An antibody Fv against a KTSC domain-containing protein

A phenylalanine on one of the target's strands marks this site, where the heavy chain (HC) and light chain (LC) of the starting antibody met. The target was a KTSC domain-containing protein from Terriglobia, possibly just one domain of it. All structures and effects on binding described here were computed from predicted interfaces, and none was measured.

Target sequence: MQRLDLHSTSLRTVAYQDQRALLELEFRSGAVYRYFGVPAESYQALLRSESKGGYFNSHIRNRFAYAKIYPAGQTPVRDSNS

Starting Fv: VH: QVQLVQSGAEVKKPGSSVKVSCKASGGTKSTSIISWVRQAPGQGLEWMGWIDPFDSVANYAQKFQGRVIITADESSNTAYMELNSLKSEDTAVYYCAKLNLRYRRSGGYYRLILREIWGQGTMVTVSS VL: DIVLTQTPLSLPVSLGDQASISCRSSQSVLPDNGNSFLHWYLQKPGQSPKLLIYKTSNRASGVPDRFSGSGSGTDFTLKISRVEAEDLGVYFCSQSLENLITTFGAGTKLELK

This is the structural model for those sequences.
């Protein structure tokens, strides 16, 4: 899986696994997220967009299931969620 | 037809470790996530972590981070969950589940088809 | 962090009754188009959980049409139109929007009166 550098104020790198429809985004904060079921068309549109952060917020962020892989920074400890 | 077969029940002392195995039978290449969930007697389901066996990327519940290690061996189609520094509160049935996230194209749209298979569970009892 | 709250925790029924189980999420479970990443499981006594409904209203393979799911945003419902003996057990809701299937409700025990 090849990781590409992005020109963006919020996104740092992207990787895509076409056969698994799996998009991986590294944010400038250091956070790494995986997005599941992302069509190749959406990945290619992200690459071509003028504002990659804008494309992410409008077309990816609230459309696909996701998982955080590496913490970006500190958040409060989860106290009661099991 | 794929089935998940887990290792047998274990009785452990506080402070020890347990390693539960989860073997996929049926022998197909997996593009799915292996998740570990436990259930204390009379209680609900508690997620512990998952692994993507394709590249060994894992995610852990914060409660268990530092105590749990989840691994996968692609050559044997087996995933493992090791829980360290056992306490009586860790007495539970431990389940593995294979989460198959399949996407089908239909007219230019992708549709998620969620399929999952659970192992039979492994009882781990922690007592003095 | 998404928290799921189920009500009721115990639901006594007679066979043939209609049953309704609620799952409330602390945050919206997206998307808001009737296919939210909210799922339902049935665990029968002595068995592992089994997927019943995925993405709000989609029945898993082999699940009878007396089971239906609905909801959006923070409020989701599982209904059983006519309870049969094989439907008895504990029902769990779960979400997969955040960190895949990692969050479960406390469960609702469907049991005979």
């Amino acid at each position: 899986m090849q990781r590409l550098d992005l020109h963006s104020t919020s996104l740092r790198t992207v990787a895509y696994q076409d056969q698994r429809a799996l998009l991986e985004l590294e944010f400038r904060s250091g956070a790494v997220y995986r997005y599941f079921g992302v069509p190749a068309e959406s990945y290619q549109a992200l690459l071509r967009s003028e504002s990659k952060g804008g494309y992410f917020n409008s077309h990816i962020r609230n459309r696909f299931a996701y998982a955080k892989i590496y913490p970006a920074g500190q958040t409060p400890v989860r106290d009661s969620n099991s | 037809q794929v089935q998940l077969v887990q290792s047998g029940a274990e009785v452990k002392k506080p402070g020890s470790s347990v390693k539960v195995s989860c073997k996929a039978s049926g022998g197909t290449k997996s593009t799915s996530i292996i998740s570990w969930v436990r259930q204390a007697p009379g209680q609900g389901l508690e997620w512990m972590g998952w692994i993507d066996p394709f590249d060994s990327v894992a995610n852990y519940a914060q409660k268990f981070q530092g105590r749990v290690i989840i691994t996968a061996d692609e050559s044997s189609n087996t995933a493992y969950m090791e829980l360290n520094s056992l306490k009586s509160e860790d007495t539970a049935v431990y389940y593995c589940a294979k989460l198959n996230l399949r996407y089908r194209r239909s007219g230019g749209y992708y549709r998620l088809i969620l399929r999952e298979i659970w192992g039979q569970g492994t009882m781990v009892t922690v007592s003095s | 962090d998404i928290v799921l709250t189920q009500t009721p925790l115990s639901l006594p029924v007679s066979l043939g009754d209609q049953a309704s189980i609620s799952c409330r999420s602390s945050q919206s479970v997206l998307p808001d188009n009737g296919n939210s990443f909210l799922h339902w499981y049935l665990q029968k006594p002595g068995q592992s959980p089994k997927l019943l409904i995925y993405k709000t209203s989609n029945r898993a393979s082999g699940v009878p049409d007396r089971f239906s799911g609905s909801g959006s945003g923070t409020d989701f419902t599982l209904k059983i139109s006519r309870v049969e003996a094989e439907d008895l057990g504990v029902y769990f809701c779960s979400q997969s929007l955040e960190n895949l299937i990692t969050t479960f409700g406390a469960g609702t025990k469907l049991e005979l009166k």

Residues are numbered sequentially along each chain, not by an antibody scheme. At the start, HC Leu101, HC Tyr103 and LC Leu100 surrounded that phenylalanine, target Phe36. CDR-H2 faced target Arg20 and Arg34, CDR-H3 reached target Pro39 and Glu41, and the light chain lay along the target from Asn62 to Lys68. Each candidate was made from the incumbent, the best design so far, and compared with it.

Candidate 1. LC Leu100→Phe, in CDR-L3, decreased predicted affinity. The leucine had packed against target Phe36. The phenylalanine kept that contact, reached target Ala65 and made a backbone hydrogen bond with target Tyr66, while HC Phe54 lost target Gln17. The ring may have been too bulky here despite its extra contacts, and the starting design remained the incumbent.

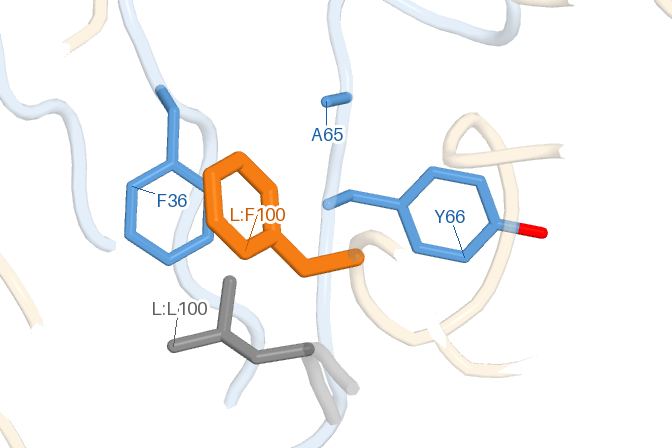
LC Leu100→Phe, with the old side chain in gray, the new one in orange, and target Phe36, Ala65 and Tyr66 in blue. Each close-up shows one of several predicted models, with close polar atoms joined by dashes; only those that persist from model to model count as bonds in the text.

Candidate 2. LC Glu98→Asp, also in CDR-L3, increased predicted affinity and was carried forward. Both acids packed against target Tyr66, and LC Asn99 lost its hydrogen bond to the backbone of target Lys68. Aspartate holds the same charge on a shorter, less flexible side chain, but the contacts did not explain the gain.

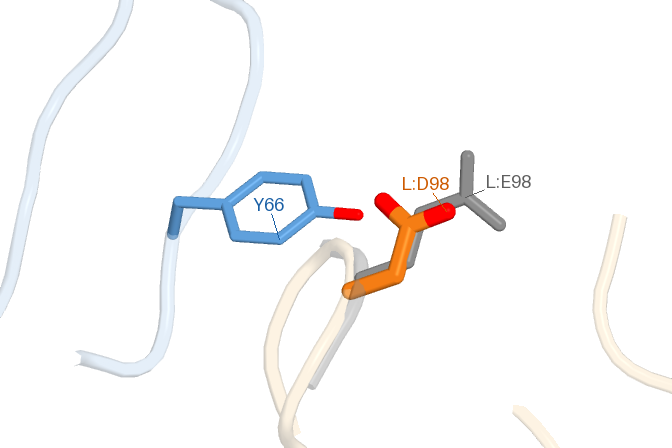
LC Glu98→Asp beside target Tyr66.

Candidate 3. LC Asp98→Leu was expected to hurt binding. Leucine still rested on target Tyr66, but the Fv shifted, adding contacts with target Phe36, Asn62 and Arg63 elsewhere. A hydrophobic side chain might seem a natural partner for an aromatic ring, yet this position appeared to prefer a short, polar one. Asp98 stayed.

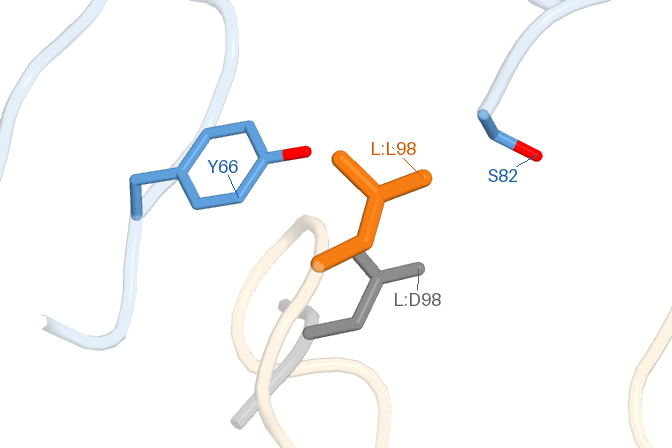
LC Asp98→Leu with target Tyr66 and Ser82.

Candidate 4. With HC Asp52→Leu, in CDR-H2, predicted affinity fell. The aspartate had formed salt bridges with target Arg20 and Arg34, whereas leucine packed on target Phe36 in an altered pose. HC Val57 also lost target Ile69, and HC Asn59 its bond to the backbone of target Lys68. New hydrophobic packing apparently could not replace the charge pairing.

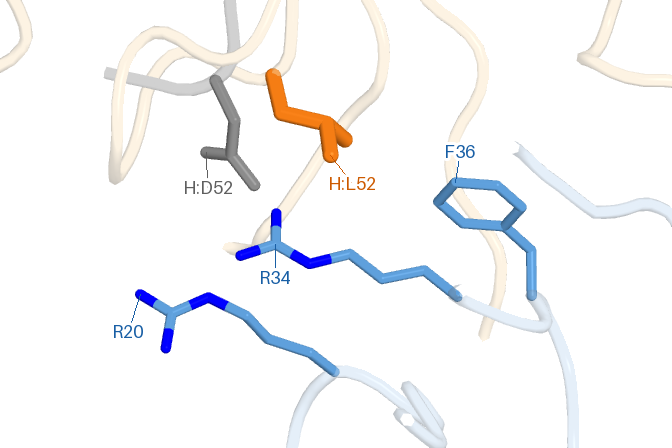
HC Asp52→Leu with target Arg20, Arg34 and Phe36.

Candidate 5. HC Asp55→Met, further along CDR-H2, brought a large decrease in predicted affinity. The aspartate had shared target Arg34 with HC Asp52 through a salt bridge of its own. With neutral methionine, the complex could not be modelled reliably, so its new contacts are unknown. The acid may have helped anchor the loop to the arginine.

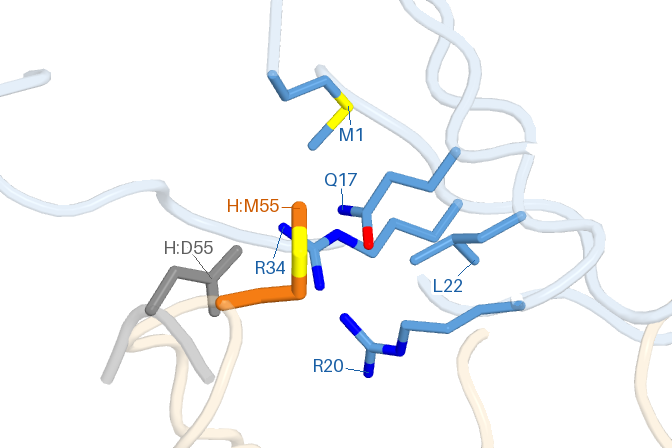
HC Asp55→Met, laid onto the incumbent's pose, near target Gln17, Arg20, Leu22 and Arg34.

Candidate 6. LC Leu100→Met lowered predicted affinity. Like phenylalanine before it, methionine kept the contact with target Phe36 and added target Ala65, this time with a change of pose. Since both replacements were hydrophobic and both reached farther, leucine's compact, branched shape probably mattered more than hydrophobicity alone.

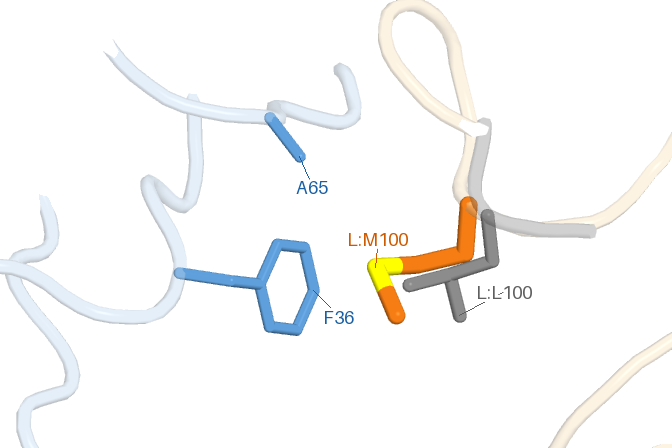
LC Leu100→Met with target Phe36 and Ala65.

Candidate 7. LC Leu97→Tyr, in CDR-L3, was expected to hurt badly. Leucine had both packed on target Tyr66 and joined it in a backbone-to-backbone hydrogen bond, and tyrosine retained only the packing. The Fv moved, separating LC Leu30 from target Asn62 and bringing HC Asp55 near the like-charged target Glu24. The larger ring probably disturbed the backbone pairing, a loss that new hydrogen bonds from LC Asp98 and Asn99 did not offset.

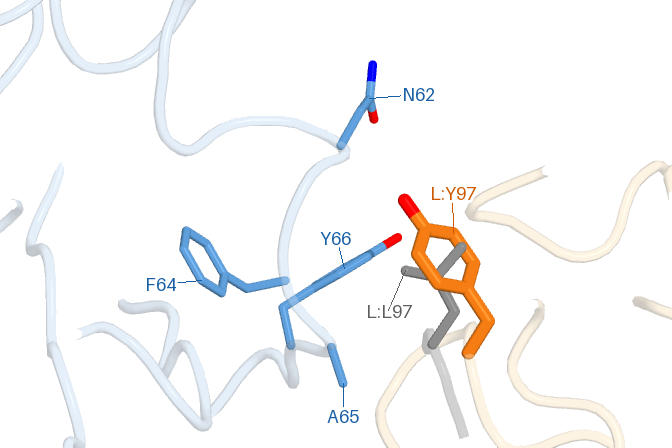
LC Leu97→Tyr with target Asn62, Phe64, Ala65 and Tyr66.

Candidate 8. HC Tyr103→Ser, in CDR-H3, left predicted affinity about the same. In the incumbent, the tyrosine lay against target Pro39, and serine exchanged that packing for a hydrogen bond to the backbone of target Gly37. The ring thus seemed dispensable, but with no clear gain the incumbent was kept.

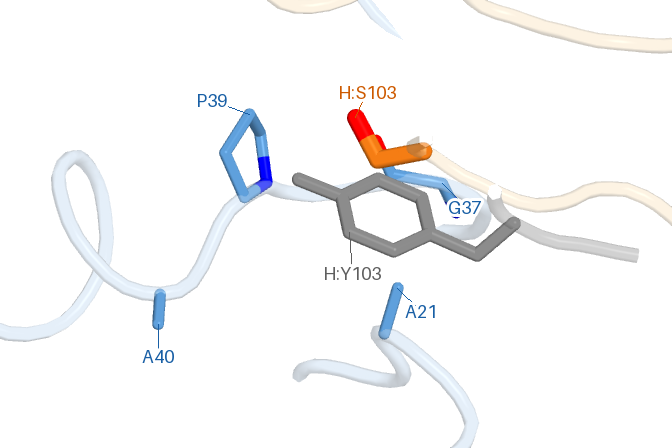
HC Tyr103→Ser with target Ala21, Gly37, Pro39 and Ala40.

Candidate 9. Predicted affinity decreased with LC Ser96→Asn, in CDR-L3. Both side chains only grazed target Ala65, yet the pose changed. HC Tyr103 gained hydrogen bonds to target Tyr16 and the backbone of Val38, while contacts with target Pro39, Asn62 and Lys68 were lost. The small serine may have mattered indirectly, by supporting the shape of its loop.

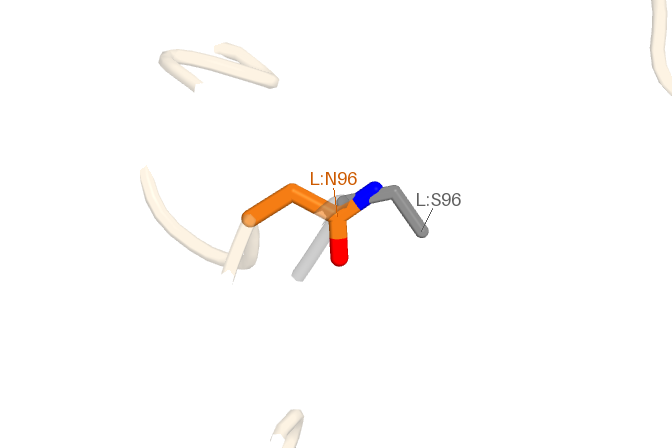
LC Ser96→Asn, with no target residue close enough to be drawn.

Candidate 10. LC Phe37→Ile, in CDR-L1, was expected to hurt. Isoleucine touched target Phe64 and Ala65, as the phenylalanine had, but the Fv settled differently. Although some contacts appeared elsewhere, HC Leu101 lost target Phe36, HC Phe54 its packing on target Arg20, and HC Asn59 its bond to target Lys68. A flat ring may have seated this edge better than a branched side chain.

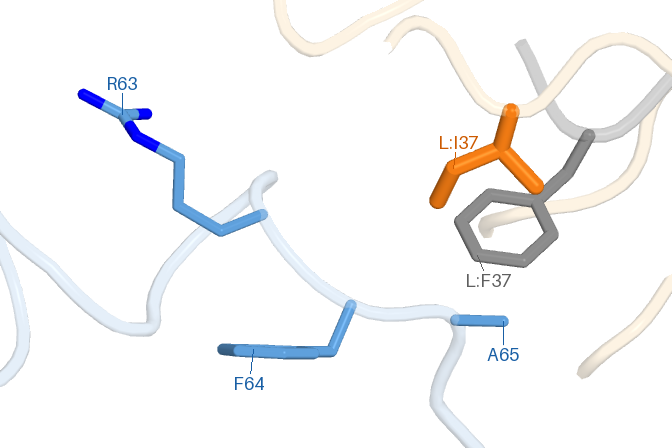
LC Phe37→Ile with target Arg63, Phe64 and Ala65.

Candidate 11. HC Tyr103→Leu raised predicted affinity, and this design became the incumbent. Where tyrosine had packed on target Pro39, leucine contacted target Ala21, Gly37 and Pro39 together. The pose adjusted, and HC Trp50 lost target Ala67. These small target residues offer mostly nonpolar surface, which leucine plausibly covered better than either the long tyrosine or the small, polar serine.

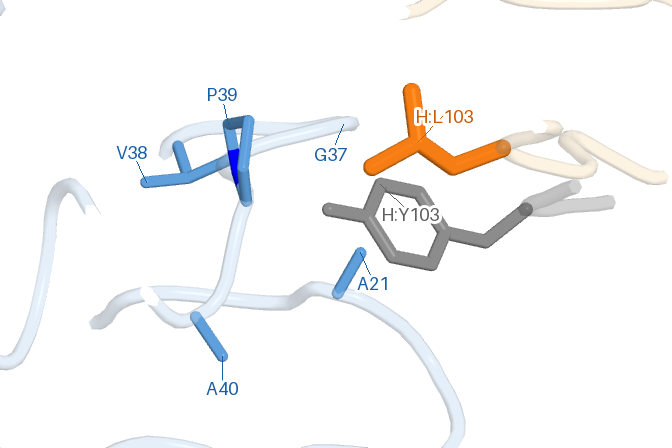
HC Tyr103→Leu with target Ala21, Gly37, Val38, Pro39 and Ala40.

Candidate 12. LC Asn99→Val, in CDR-L3, sharply decreased predicted affinity. The asparagine's backbone had been hydrogen-bonded to that of target Tyr66. Valine lost this bond and packed on target Phe36, while HC Trp50 regained target Ala67. Asparagine tolerates backbone angles that a β-branched valine disfavors, so a side-chain substitution may have cost a main-chain interaction.

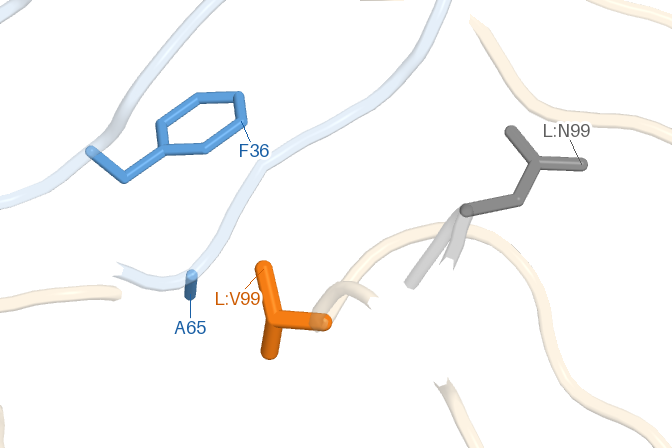
LC Asn99→Val near target Phe36 and Ala65, with the old binder laid onto the new pose.

Candidate 13. HC Arg105→Tyr, in CDR-H3, was expected to hurt binding. The arginine had formed a salt bridge with Glu41 on a target helix, whereas tyrosine found no stable partner on the target. The return of HC Trp50 to target Ala67 did not compensate. The position probably needed a positive charge on a long side chain.

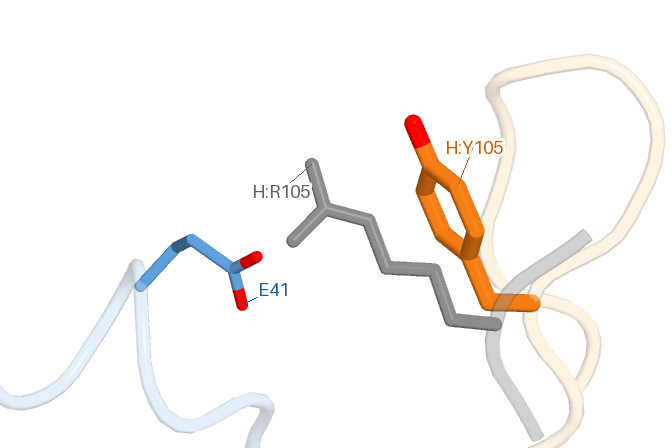
HC Arg105→Tyr near target Glu41.

Candidate 14. LC Phe37→Tyr caused a steep fall in predicted affinity. In this incumbent, the phenylalanine packed on target Ala65. Tyrosine kept that contact, added target Phe64 and hydrogen-bonded to the backbone of target Ala65, and further packing appeared at target Arg63 and Ala67. These gains left the result unexplained, although accommodating a hydroxyl may have carried a cost in crowding or lost hydration.

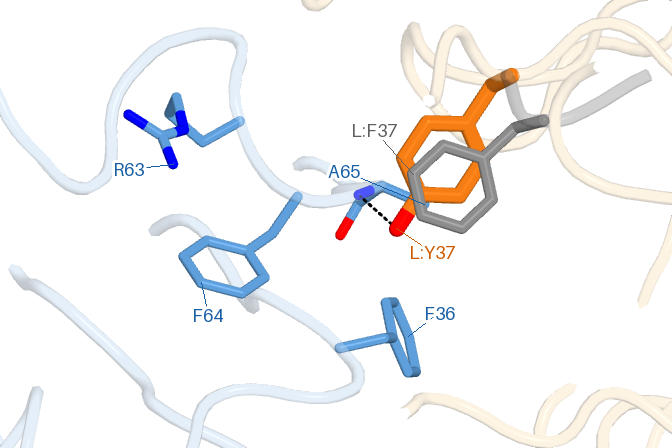
LC Phe37→Tyr with target Phe36, Arg63, Phe64 and Ala65.

Candidate 15. LC Ser96→Asp was expected to hurt severely. The serine's light touch on target Ala65 disappeared and the Fv moved. Despite gains elsewhere, HC Val57, Asn59 and Leu101 lost their contacts with target Arg34, Lys68 and Phe36, respectively. Together with the asparagine result, this suggested little room for a larger side chain, and still less tolerance for a negative charge.

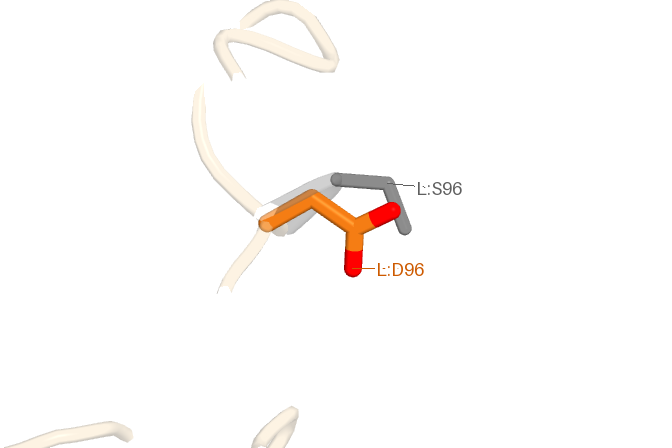
LC Ser96→Asp, with no target residue near enough to be shown.

Candidate 16. Predicted affinity went down with HC Arg105→Met. The salt bridge to target Glu41 vanished and methionine made no lasting target contact, though HC Trp50 again touched target Ala67. Methionine is long and flexible like arginine but neutral, which pointed to charge as the property that both it and tyrosine lacked.

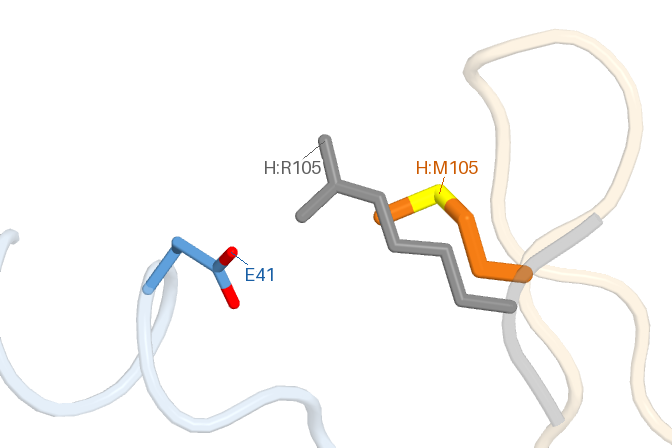
HC Arg105→Met near target Glu41.

Candidate 17. HC Asp52→Phe greatly decreased predicted affinity. The salt bridges to target Arg20 and Arg34 gave way to packing on target Arg34 and Phe36. In the shifted pose, HC Thr31 hydrogen-bonded to the backbone of target Arg20, but LC Leu30 lost target Asn62. As with leucine, removing the acid probably hurt, and the bulkier ring may have added to the damage.

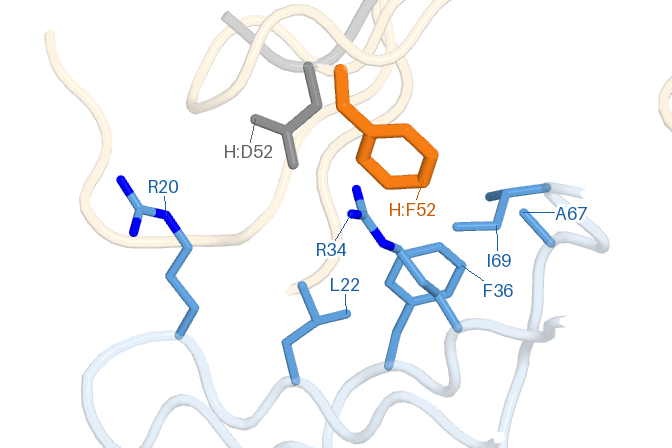
HC Asp52→Phe with target Arg20, Leu22, Arg34, Phe36, Ala67 and Ile69.

The best design overall was candidate 11, carrying LC Glu98→Asp/HC Tyr103→Leu. Its predicted affinity exceeded that of the starting design, and its interface was modelled with moderate confidence.

Final Fv: VH: QVQLVQSGAEVKKPGSSVKVSCKASGGTKSTSIISWVRQAPGQGLEWMGWIDPFDSVANYAQKFQGRVIITADESSNTAYMELNSLKSEDTAVYYCAKLNLRLRRSGGYYRLILREIWGQGTMVTVSS VL: DIVLTQTPLSLPVSLGDQASISCRSSQSVLPDNGNSFLHWYLQKPGQSPKLLIYKTSNRASGVPDRFSGSGSGTDFTLKISRVEAEDLGVYFCSQSLDNLITTFGAGTKLELK

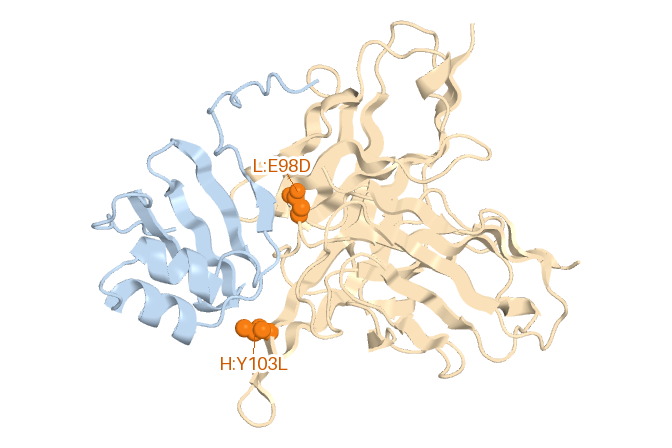
The final complex, with the target in pale blue, the binder in pale orange and the side chains that differ from the start as orange spheres.

Against this target, the predictions favor charge pairing around a closely fitted nonpolar center. Target Arg20 and Arg34 call for acids, supplied by HC Asp52 and Asp55, and target Glu41 calls for a positive partner, supplied by HC Arg105. At the center, leucine suits both LC 100, against target Phe36, and HC 103, over target Ala21, Gly37 and Pro39. HC Leu101 and Tyr110 also contacted this region but were never varied.

Along target Ala65 and Tyr66, the predictions favor LC Leu97 and Asn99 with their backbone hydrogen bonds intact, a short acid at LC 98, a small serine at LC 96 and phenylalanine at LC 37. They disfavor trading salt bridges for hydrophobic packing, enlarging the side chains of CDR-L3, and placing a branched side chain or a ring hydroxyl at LC 37. Extra contacts alone were a poor guide, since they often came with lower predicted affinity.